# Nanobody mutations at a PqqD family protein interface

The target is a PqqD family protein from Microbacterium esteraromaticum.

Target sequence: MSDTLHPHPLCGVFDDGAELYVARLPDGPILALDEVSALIWRSAAYGSRADVVARVVEATGEAPEAVRPYIDAFLDDLVSRGLLVVTPGV

Starting nanobody, numbered sequentially along the chain: QVQLVESGGGLVQPGGRLRLSCAASGFPASLYSTQWYRQSPGTERELVAAISALGGRTDYGDSVKGRFTISRDNAKTTVYLEMNSLKPEDTATYYCSARALGQRYWGRGTQVTVSS

The predicted pose of the binder on its target:
């Protein structure tokens, strides 16, 4: 149905308890993910963009339309960095 | 448009208290962590306090621990800094900042002066 997202197989992940760090191995720069960015990252594991939006709405209480453009832009950035992969839907 | 507006600054005697407010509009503020920074003339801007976007974590600069408290309103559009036991060295311009998703916004600042 919808396209789904998942971490790239060469993506390294490290959680130091305060922040989540991700990088496309071996040479990609390390990206630090704060609380909501980390929620977006975790929600994108084998889910659709709609699933990610729903999780963020649940956590923040914002209206879906208010947050969707920001979430989509961030997800696009993660894909462009080679950190997330899109699997086309049917 | 994106706005962060600080208020509540002013002149106060040593030992006094103030409450600063940071009101956010024009963006989904609950996605963002919020920080208070301060800067005195001739110094670098320093972190005073921070609150996570979802409200589960707070952090404080060493010089203000136990005296200052950061909090967020129920709507998550306003962040407060309660400042107690104020000292002359707390005199500075206080700036609100919001950070998330690779973006950071700054307010224009509010002056706090602690003097006899």
């Amino acid at each position: 149905m919808s396209d789904t997202l998942h971490p790239h197989p060469l993506c390294g992940v490290f959680d130091d308890g305060a922040e989540l760090y991700v990088a496309r191995l071996p040479d990609g720069p390390i990206l630090a993910l704060d609380e909501v960015s980390a929620l977006i990252w975790r929600s994108a594991a084998y889910g659709s963009r709609a699933d990610v939006v729903a999780r963020v709405v649940e956590a923040t209480g914002e209206a879906p339309e208010a947050v969707r453009p920001y979430i989509d832009a961030f997800l696009d950035d993660l894909v462009s960095r080679g950190l997330l992969v899109v699997t086309p839907g049917v | 448009q994106v706005q962060l507006v600080e208020s509540g600054g002013g002149l106060v005697q040593p030992g006094g208290r103030l409450r600063l407010s940071c009101a956010a509009s024009g963006f989904p503020a609950s996605l963002y962590s919020t920080q208070w920074y301060r800067q005195s003339p001739g110094t670098e801007r320093e972190l005073v306090a921070a609150i996570s976007a979802l409200g589960g974590r707070t952090d404080y600069g060493d010089s203000v621990k136990g005296r200052f408290t950061i909090s967020r309103d129920n709507a998550k559009t306003t962040v407060y800094l309660e400042m107690n036991s104020l000292k002359p060295e707390d005199t500075a311009t206080y700036y609100c900042s919001a950070r998330a998703l690779g973006q950071r916004y700054w307010g224009r600042g509010t002056q706090v002066t602690v003097s006899s």

All structures and outcomes here come from computation, with nothing measured by experiment.

## 1. G102L

Predicted affinity for the target after G102L is essentially unchanged. The binder's Gly102, in CDR3, has no steady contact, whereas leucine rests against target Leu31 and Phe74. Binder Arg99 also gains a hydrogen bond to the backbone of target Ala32. The contacts do not explain why this brings no benefit. The starting design remains the reference, the best design so far, on which each new candidate is built.

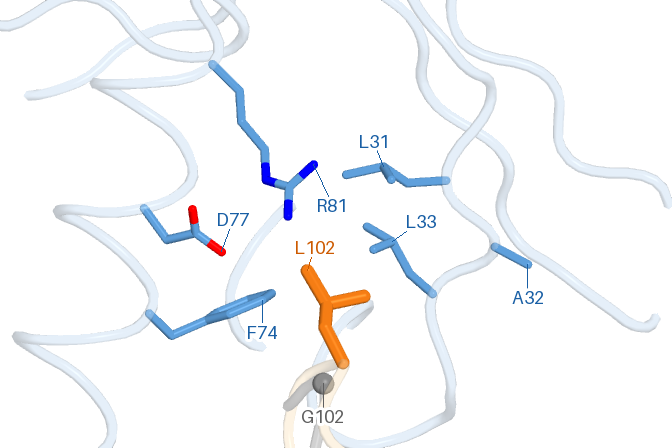
G102L near target Leu31 and Phe74, with the old residue gray, the new side chain orange and target residues blue. Throughout, dashed lines are the polar contacts of just the one model drawn; the text counts only contacts that most of the models share.

## 2. G55R

The computed change in binding for G55R is an increase. Gly55, in CDR2, only grazes target Glu35. Arginine lies against that glutamate and makes both a salt bridge and a backbone hydrogen bond with it, so charge pairing is a likely source of the gain. Binder Ser52 also closes on Glu35, and binder Leu101 reaches target Val36 and Ile40. This candidate becomes the reference.

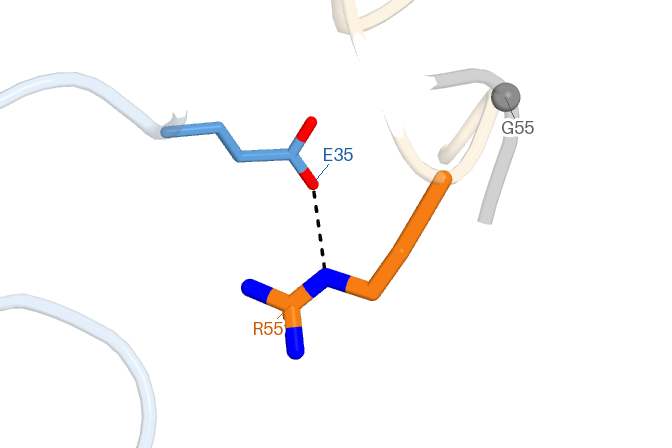
G55R beside target Glu35.

## 3. S52N+A100K

S52N+A100K reads as a large loss in predicted affinity. In CDR2, Asn52 keeps serine's hydrogen bond to target Glu35 but loses its close packing. In CDR3, Ala100 hardly reaches target Asp34, while Lys100 leans on target Tyr70. Binder Gly26 and Phe27 also engage Tyr70, and contacts with target Thr60 and Ile40 drop away. The binder may be sitting less favorably, but neither mutation can be blamed alone.

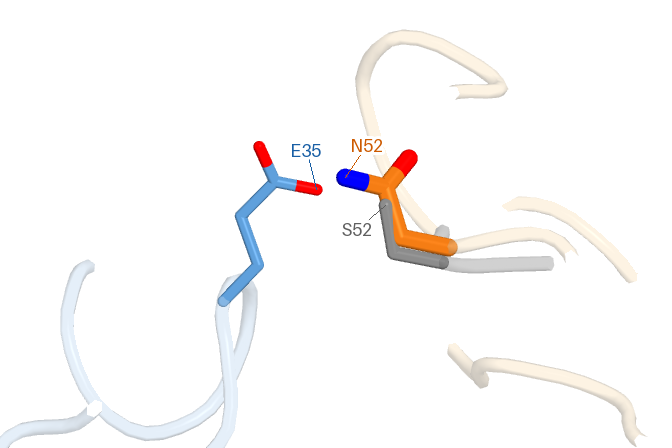
S52N beside target Glu35.

## 4. S30D+S52I+L101F

The S30D+S52I+L101F variant is predicted to lose much of its affinity. It cannot be placed reliably on the target, so only the old contacts offer clues. Ser30, in CDR1, hydrogen-bonds to target Glu62, which could repel an aspartate. Isoleucine lacks the hydroxyl that Ser52 offers target Glu35. Phenylalanine must fit where Leu101 nestles among target Val36, Ser37, Ile40, Tyr70 and Phe74.

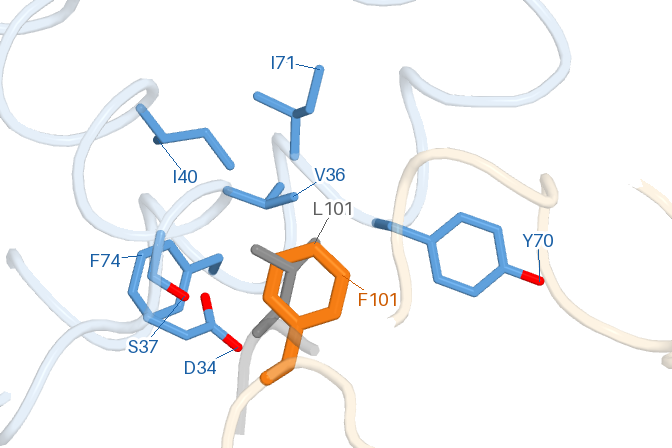
L101F among target Val36, Ile40, Tyr70 and Phe74.

## 5. P28Y+S30R+R99H

Modelled affinity after P28Y+S30R+R99H is sharply reduced. In CDR1, Pro28 touches target Glu62, Val67 and Tyr70, but tyrosine keeps only Tyr70. Arg30 lies along target Thr60 and Glu62 without serine's hydrogen bond, and forms no salt bridge despite its charge. His99, like the arginine it replaces, merely brushes target Asp34. A poorer CDR1 fit is a plausible cause.

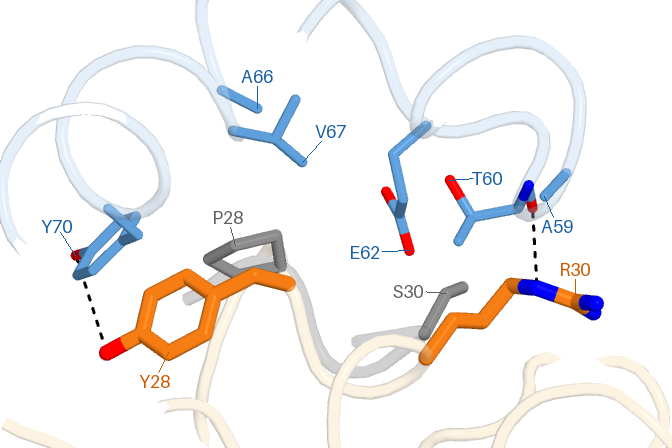
P28Y+S30R near target Thr60, Glu62, Val67 and Tyr70.

## 6. L54M+A100N

For L54M+A100N, computed binding shows a large decrease. In CDR2, Met54 retains the backbone hydrogen bond to target Glu35 but trades leucine's contact with target Val36 for Leu39. Asn100 stays as marginal to target Asp34 as alanine. Binder Ser52 and Arg55 both stop packing against Glu35, suggesting a looser hold that new CDR1 contacts with target Ala66 and Tyr70 do not offset.

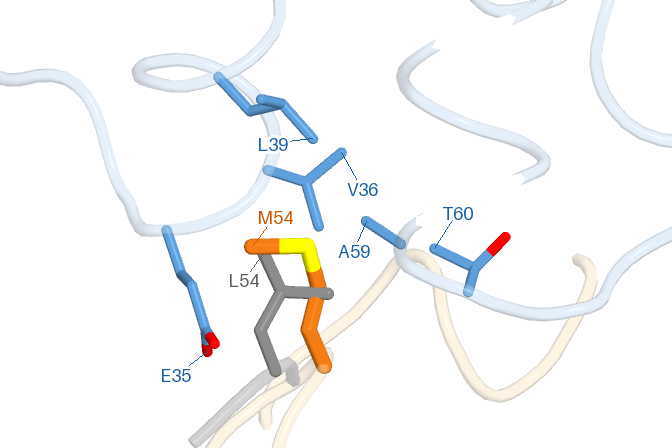
L54M near target Glu35, Val36 and Leu39.

## 7. Y32L+G102L+R104Q

The prediction for Y32L+G102L+R104Q points to a gain in affinity. Binder Leu102 covers a hydrophobic patch of target Leu31, Leu33 and Phe74 that glycine leaves unused. Y32L removes a faint CDR1 contact with target Tyr70, which binder Phe27 now meets. Position 104, in CDR3, has no steady contact before or after. The added burial may help, but G102L alone is neutral in the starting design, so the credit belongs to the set. All three mutations enter the reference.

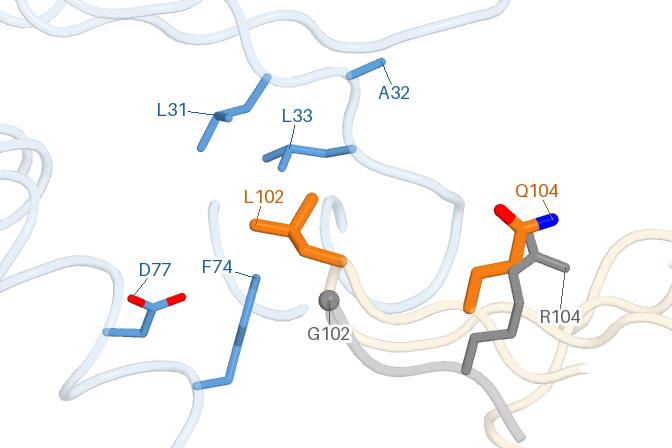
G102L+R104Q with target Leu31, Leu33 and Phe74.

## 8. L101G

The L101G variant loses predicted affinity. The binder's Leu101 lies against the rings of target Tyr70 and Phe74, while glycine offers only a backbone hydrogen bond to Tyr70. Binder Pro28 and Ser30 also lose contacts. This single mutation suggests that nonpolar bulk here is worth more than the new hydrogen bond.

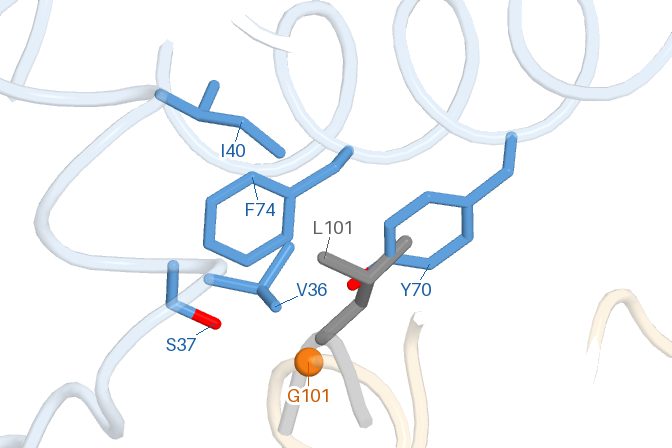
L101G near target Tyr70 and Phe74.

## 9. G26N+S52D+R55Y

Expected affinity after G26N+S52D+R55Y is greatly reduced, and no trustworthy bound arrangement emerges. In the reference, CDR1 Gly26 skims target Tyr70, while Ser52 and Arg55 both hydrogen-bond to target Glu35. Adding a negative charge beside that glutamate while removing a positive one is probably unfavorable, though the three effects cannot be separated.

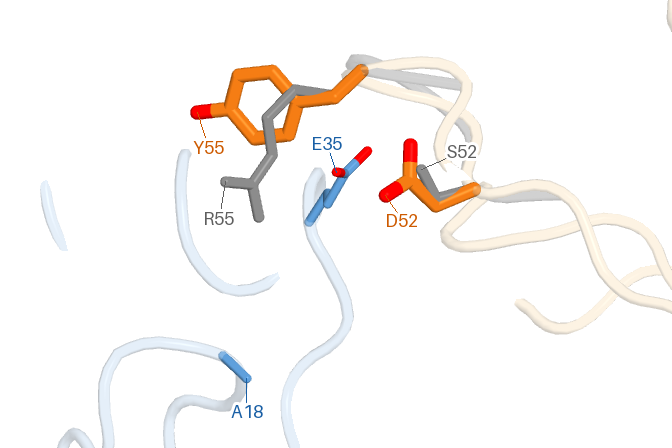
S52D+R55Y laid onto the reference's pose, with target Ala18 and Glu35.

## 10. S52T

The computed change in binding for S52T is negligible. Threonine retains a hydroxyl and, like serine, both hydrogen-bonds to and presses against target Glu35, which probably explains the tolerance. Binder Leu31 gains contact with target Val36, while binder Ser30 loses its backbone hydrogen bond to target Glu62. The reference keeps serine.

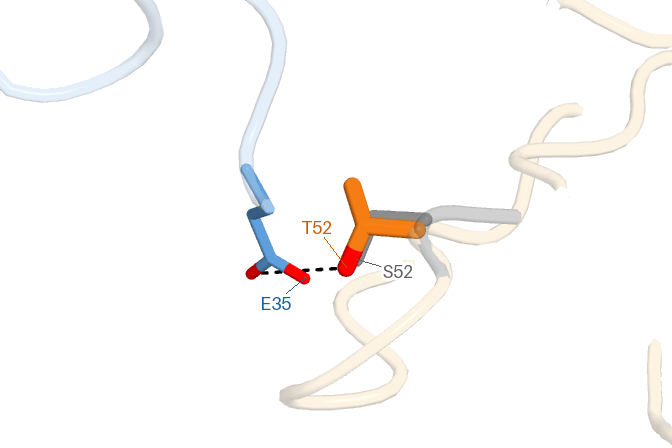
S52T beside target Glu35.

## 11. T34L

T34L probably makes no real difference to affinity, by the prediction. Neither threonine nor leucine at this CDR1 position makes steady contact with the target. The neighboring binder Ser33 gains a hydrogen bond to target Asp34, without evident benefit, and the reference stands.

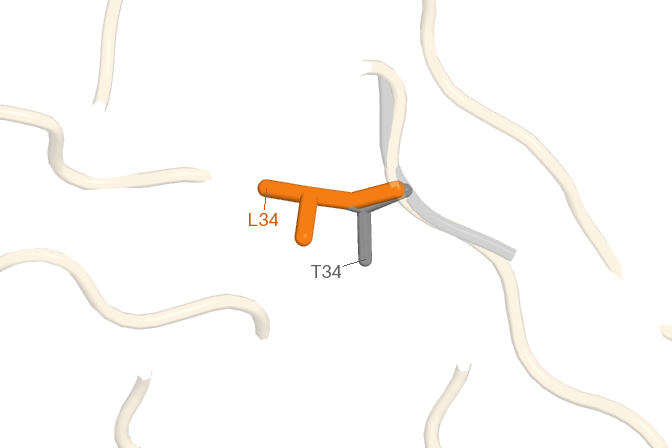
T34L, with no target residue close enough to draw.

## 12. A100P+L101Q

The A100P+L101Q variant loses affinity in the model. Pro100, like alanine, scarcely meets target Asp34. Gln101 still touches target Phe74, but replaces leucine's packing against target Tyr70 with a hydrogen bond to its backbone. Binder Arg99 gains a salt bridge to target Glu19, while CDR1 contacts shuffle. A polar amide may suit this aromatic surface poorly, although proline could also constrain the loop.

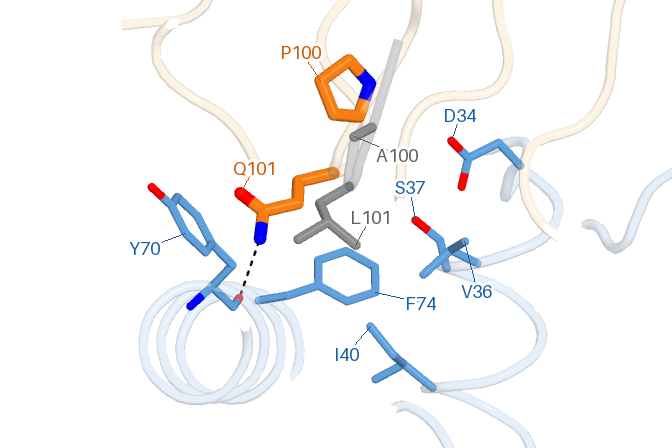
A100P+L101Q near target Asp34, Tyr70 and Phe74.

## 13. A29M+S52T

Predicted affinity after A29M+S52T is about the same. In CDR1, Ala29 lies at the edge of target Glu62, and methionine finds no steady partner. Thr52 preserves the hydrogen bond to target Glu35, though not serine's packing. Contacts with target Glu62, Val67 and Tyr70 thin out at no apparent net cost. The reference is unchanged.

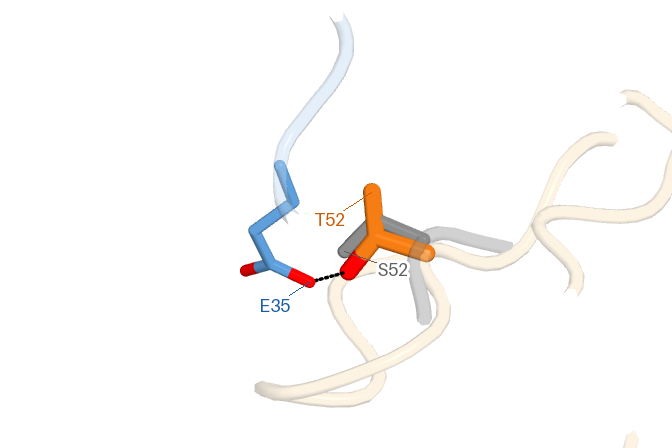
S52T next to target Glu35.

## 14. S30T+L31K+L102V

Computed binding for S30T+L31K+L102V decreases steeply, and the complex is too uncertain for new contacts to be read. In the reference, Ser30 hydrogen-bonds to target Glu62, binder Leu31 sits on target Val67, and Leu102 covers target Leu31, Leu33 and Phe74. Threonine could crowd the first site, lysine would bring charge to the second, and valine might fall short of the third.

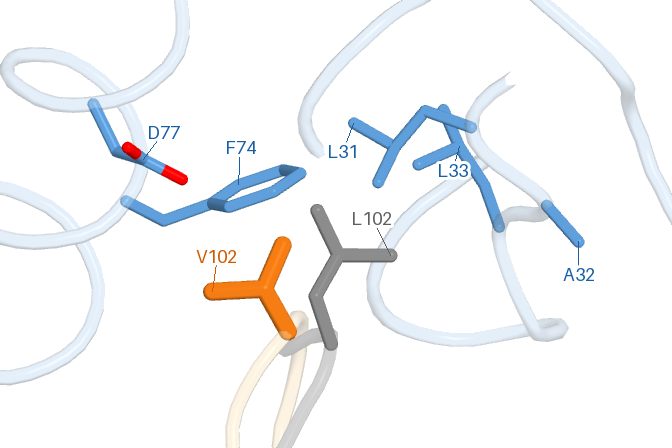
L102V near target Leu31, Leu33 and Phe74.

## 15. A29M+T34L

A29M+T34L reads as a gain in predicted affinity. Met29 gives up alanine's faint contact with target Glu62, and position 34 still has no steady partner. Elsewhere, binder Leu31 reaches target Val36 and binder Ser33 hydrogen-bonds to target Asp34, while some contacts with target Glu62, Val67 and Tyr70 are lost.

Both mutations appear in earlier neutral candidates, and the contacts do not clearly explain why the pair helps. An indirect effect on the shape of CDR1 is possible. Both join the reference.

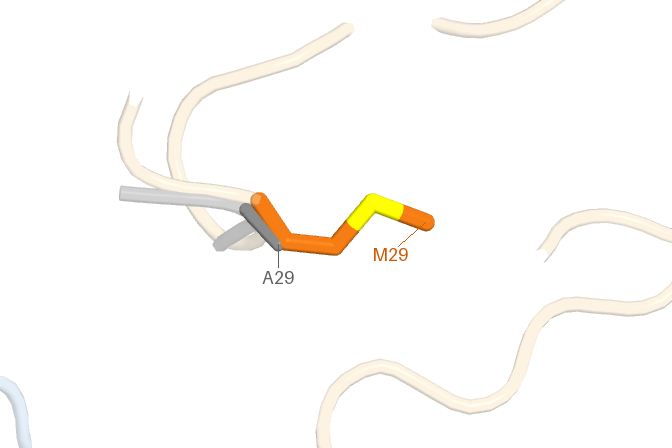
A29M, with no target residue near enough to show.

## 16. L31R+R57A+L101H

The L31R+R57A+L101H variant suffers a large predicted loss of affinity and has no dependable placement on the target. In the reference, binder Leu31 touches target Val36 and Val67, Leu101 touches target Phe74, and CDR2 Arg57 just reaches target Glu35. Making two hydrophobic contact residues charged or polar probably hurts, and removing a positive charge near Glu35 may contribute.

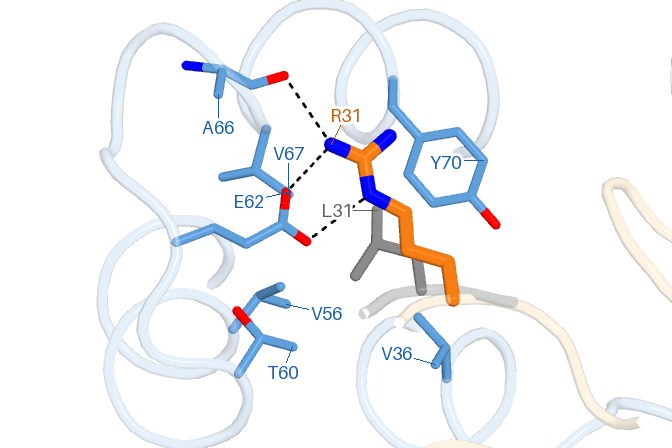
L31R among target Val36, Thr60, Val67 and Tyr70.

## 17. L101F+L102G

Modelled affinity after L101F+L102G is reduced. Phe101 extends leucine's contact with target Phe74 to Ile40 and Tyr70, but Gly102 loses its own contact with Phe74. Binder Arg99 exchanges its hydrogen bond to target Ala32 for a salt bridge to target Glu19, and binder Ser52 no longer packs against target Glu35. One large ring seems a poor substitute for two leucines, and the reference stands.

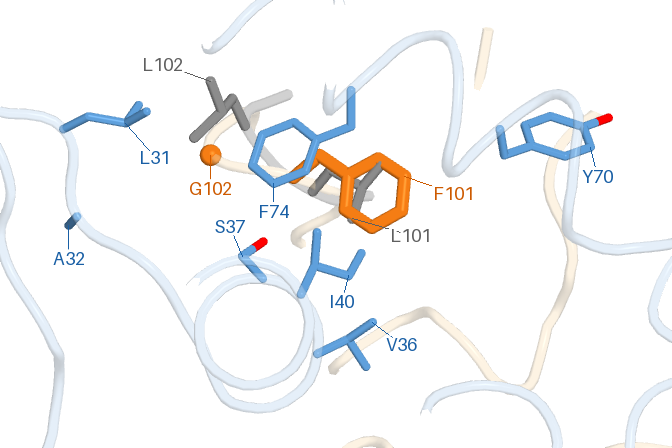
L101F+L102G near target Leu31, Ile40, Tyr70 and Phe74.

## What this target wants from a binder

The best design is candidate 15, carrying A29M+Y32L+T34L+G55R+G102L+R104Q. Its predicted binding is far better than that of the starting nanobody, and its interface is modelled with confidence.

Final sequence: QVQLVESGGGLVQPGGRLRLSCAASGFPMSLLSLQWYRQSPGTERELVAAISALRGRTDYGDSVKGRFTISRDNAKTTVYLEMNSLKPEDTATYYCSARALLQQYWGRGTQVTVSS

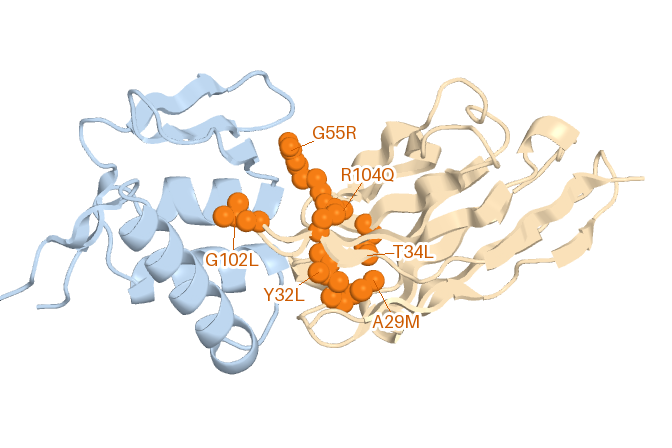
The final complex, with the target pale blue, the binder pale orange and side chains that differ from the start as orange spheres.

The predictions favor a CDR2 that surrounds target Glu35, with a small hydroxyl side chain at binder position 52, backbone hydrogen bonds from positions 53 to 55, and arginine at 55. Binder Leu54 adds nonpolar contact with target Val36 and Leu39.

In CDR3, they favor leucines at 101 and 102 against target Phe74, with the cleaner evidence at 101. In CDR1, the favored arrangement puts Phe27 and Pro28 on target Tyr70, Ser30 on target Glu62, Leu31 on target Val36 and Val67, and Ser33 on target Asp34. Binder Met29 and Leu34 help as a pair without steady contacts of their own.

The predictions disfavor removing the side chain at binder position 101. Less certainly, since these mutations come only in combinations, they disfavor polar residues at 101, charge at 31, replacing Ser30 and losing the hydroxyl at 52. An added contact alone does not ensure better predicted binding.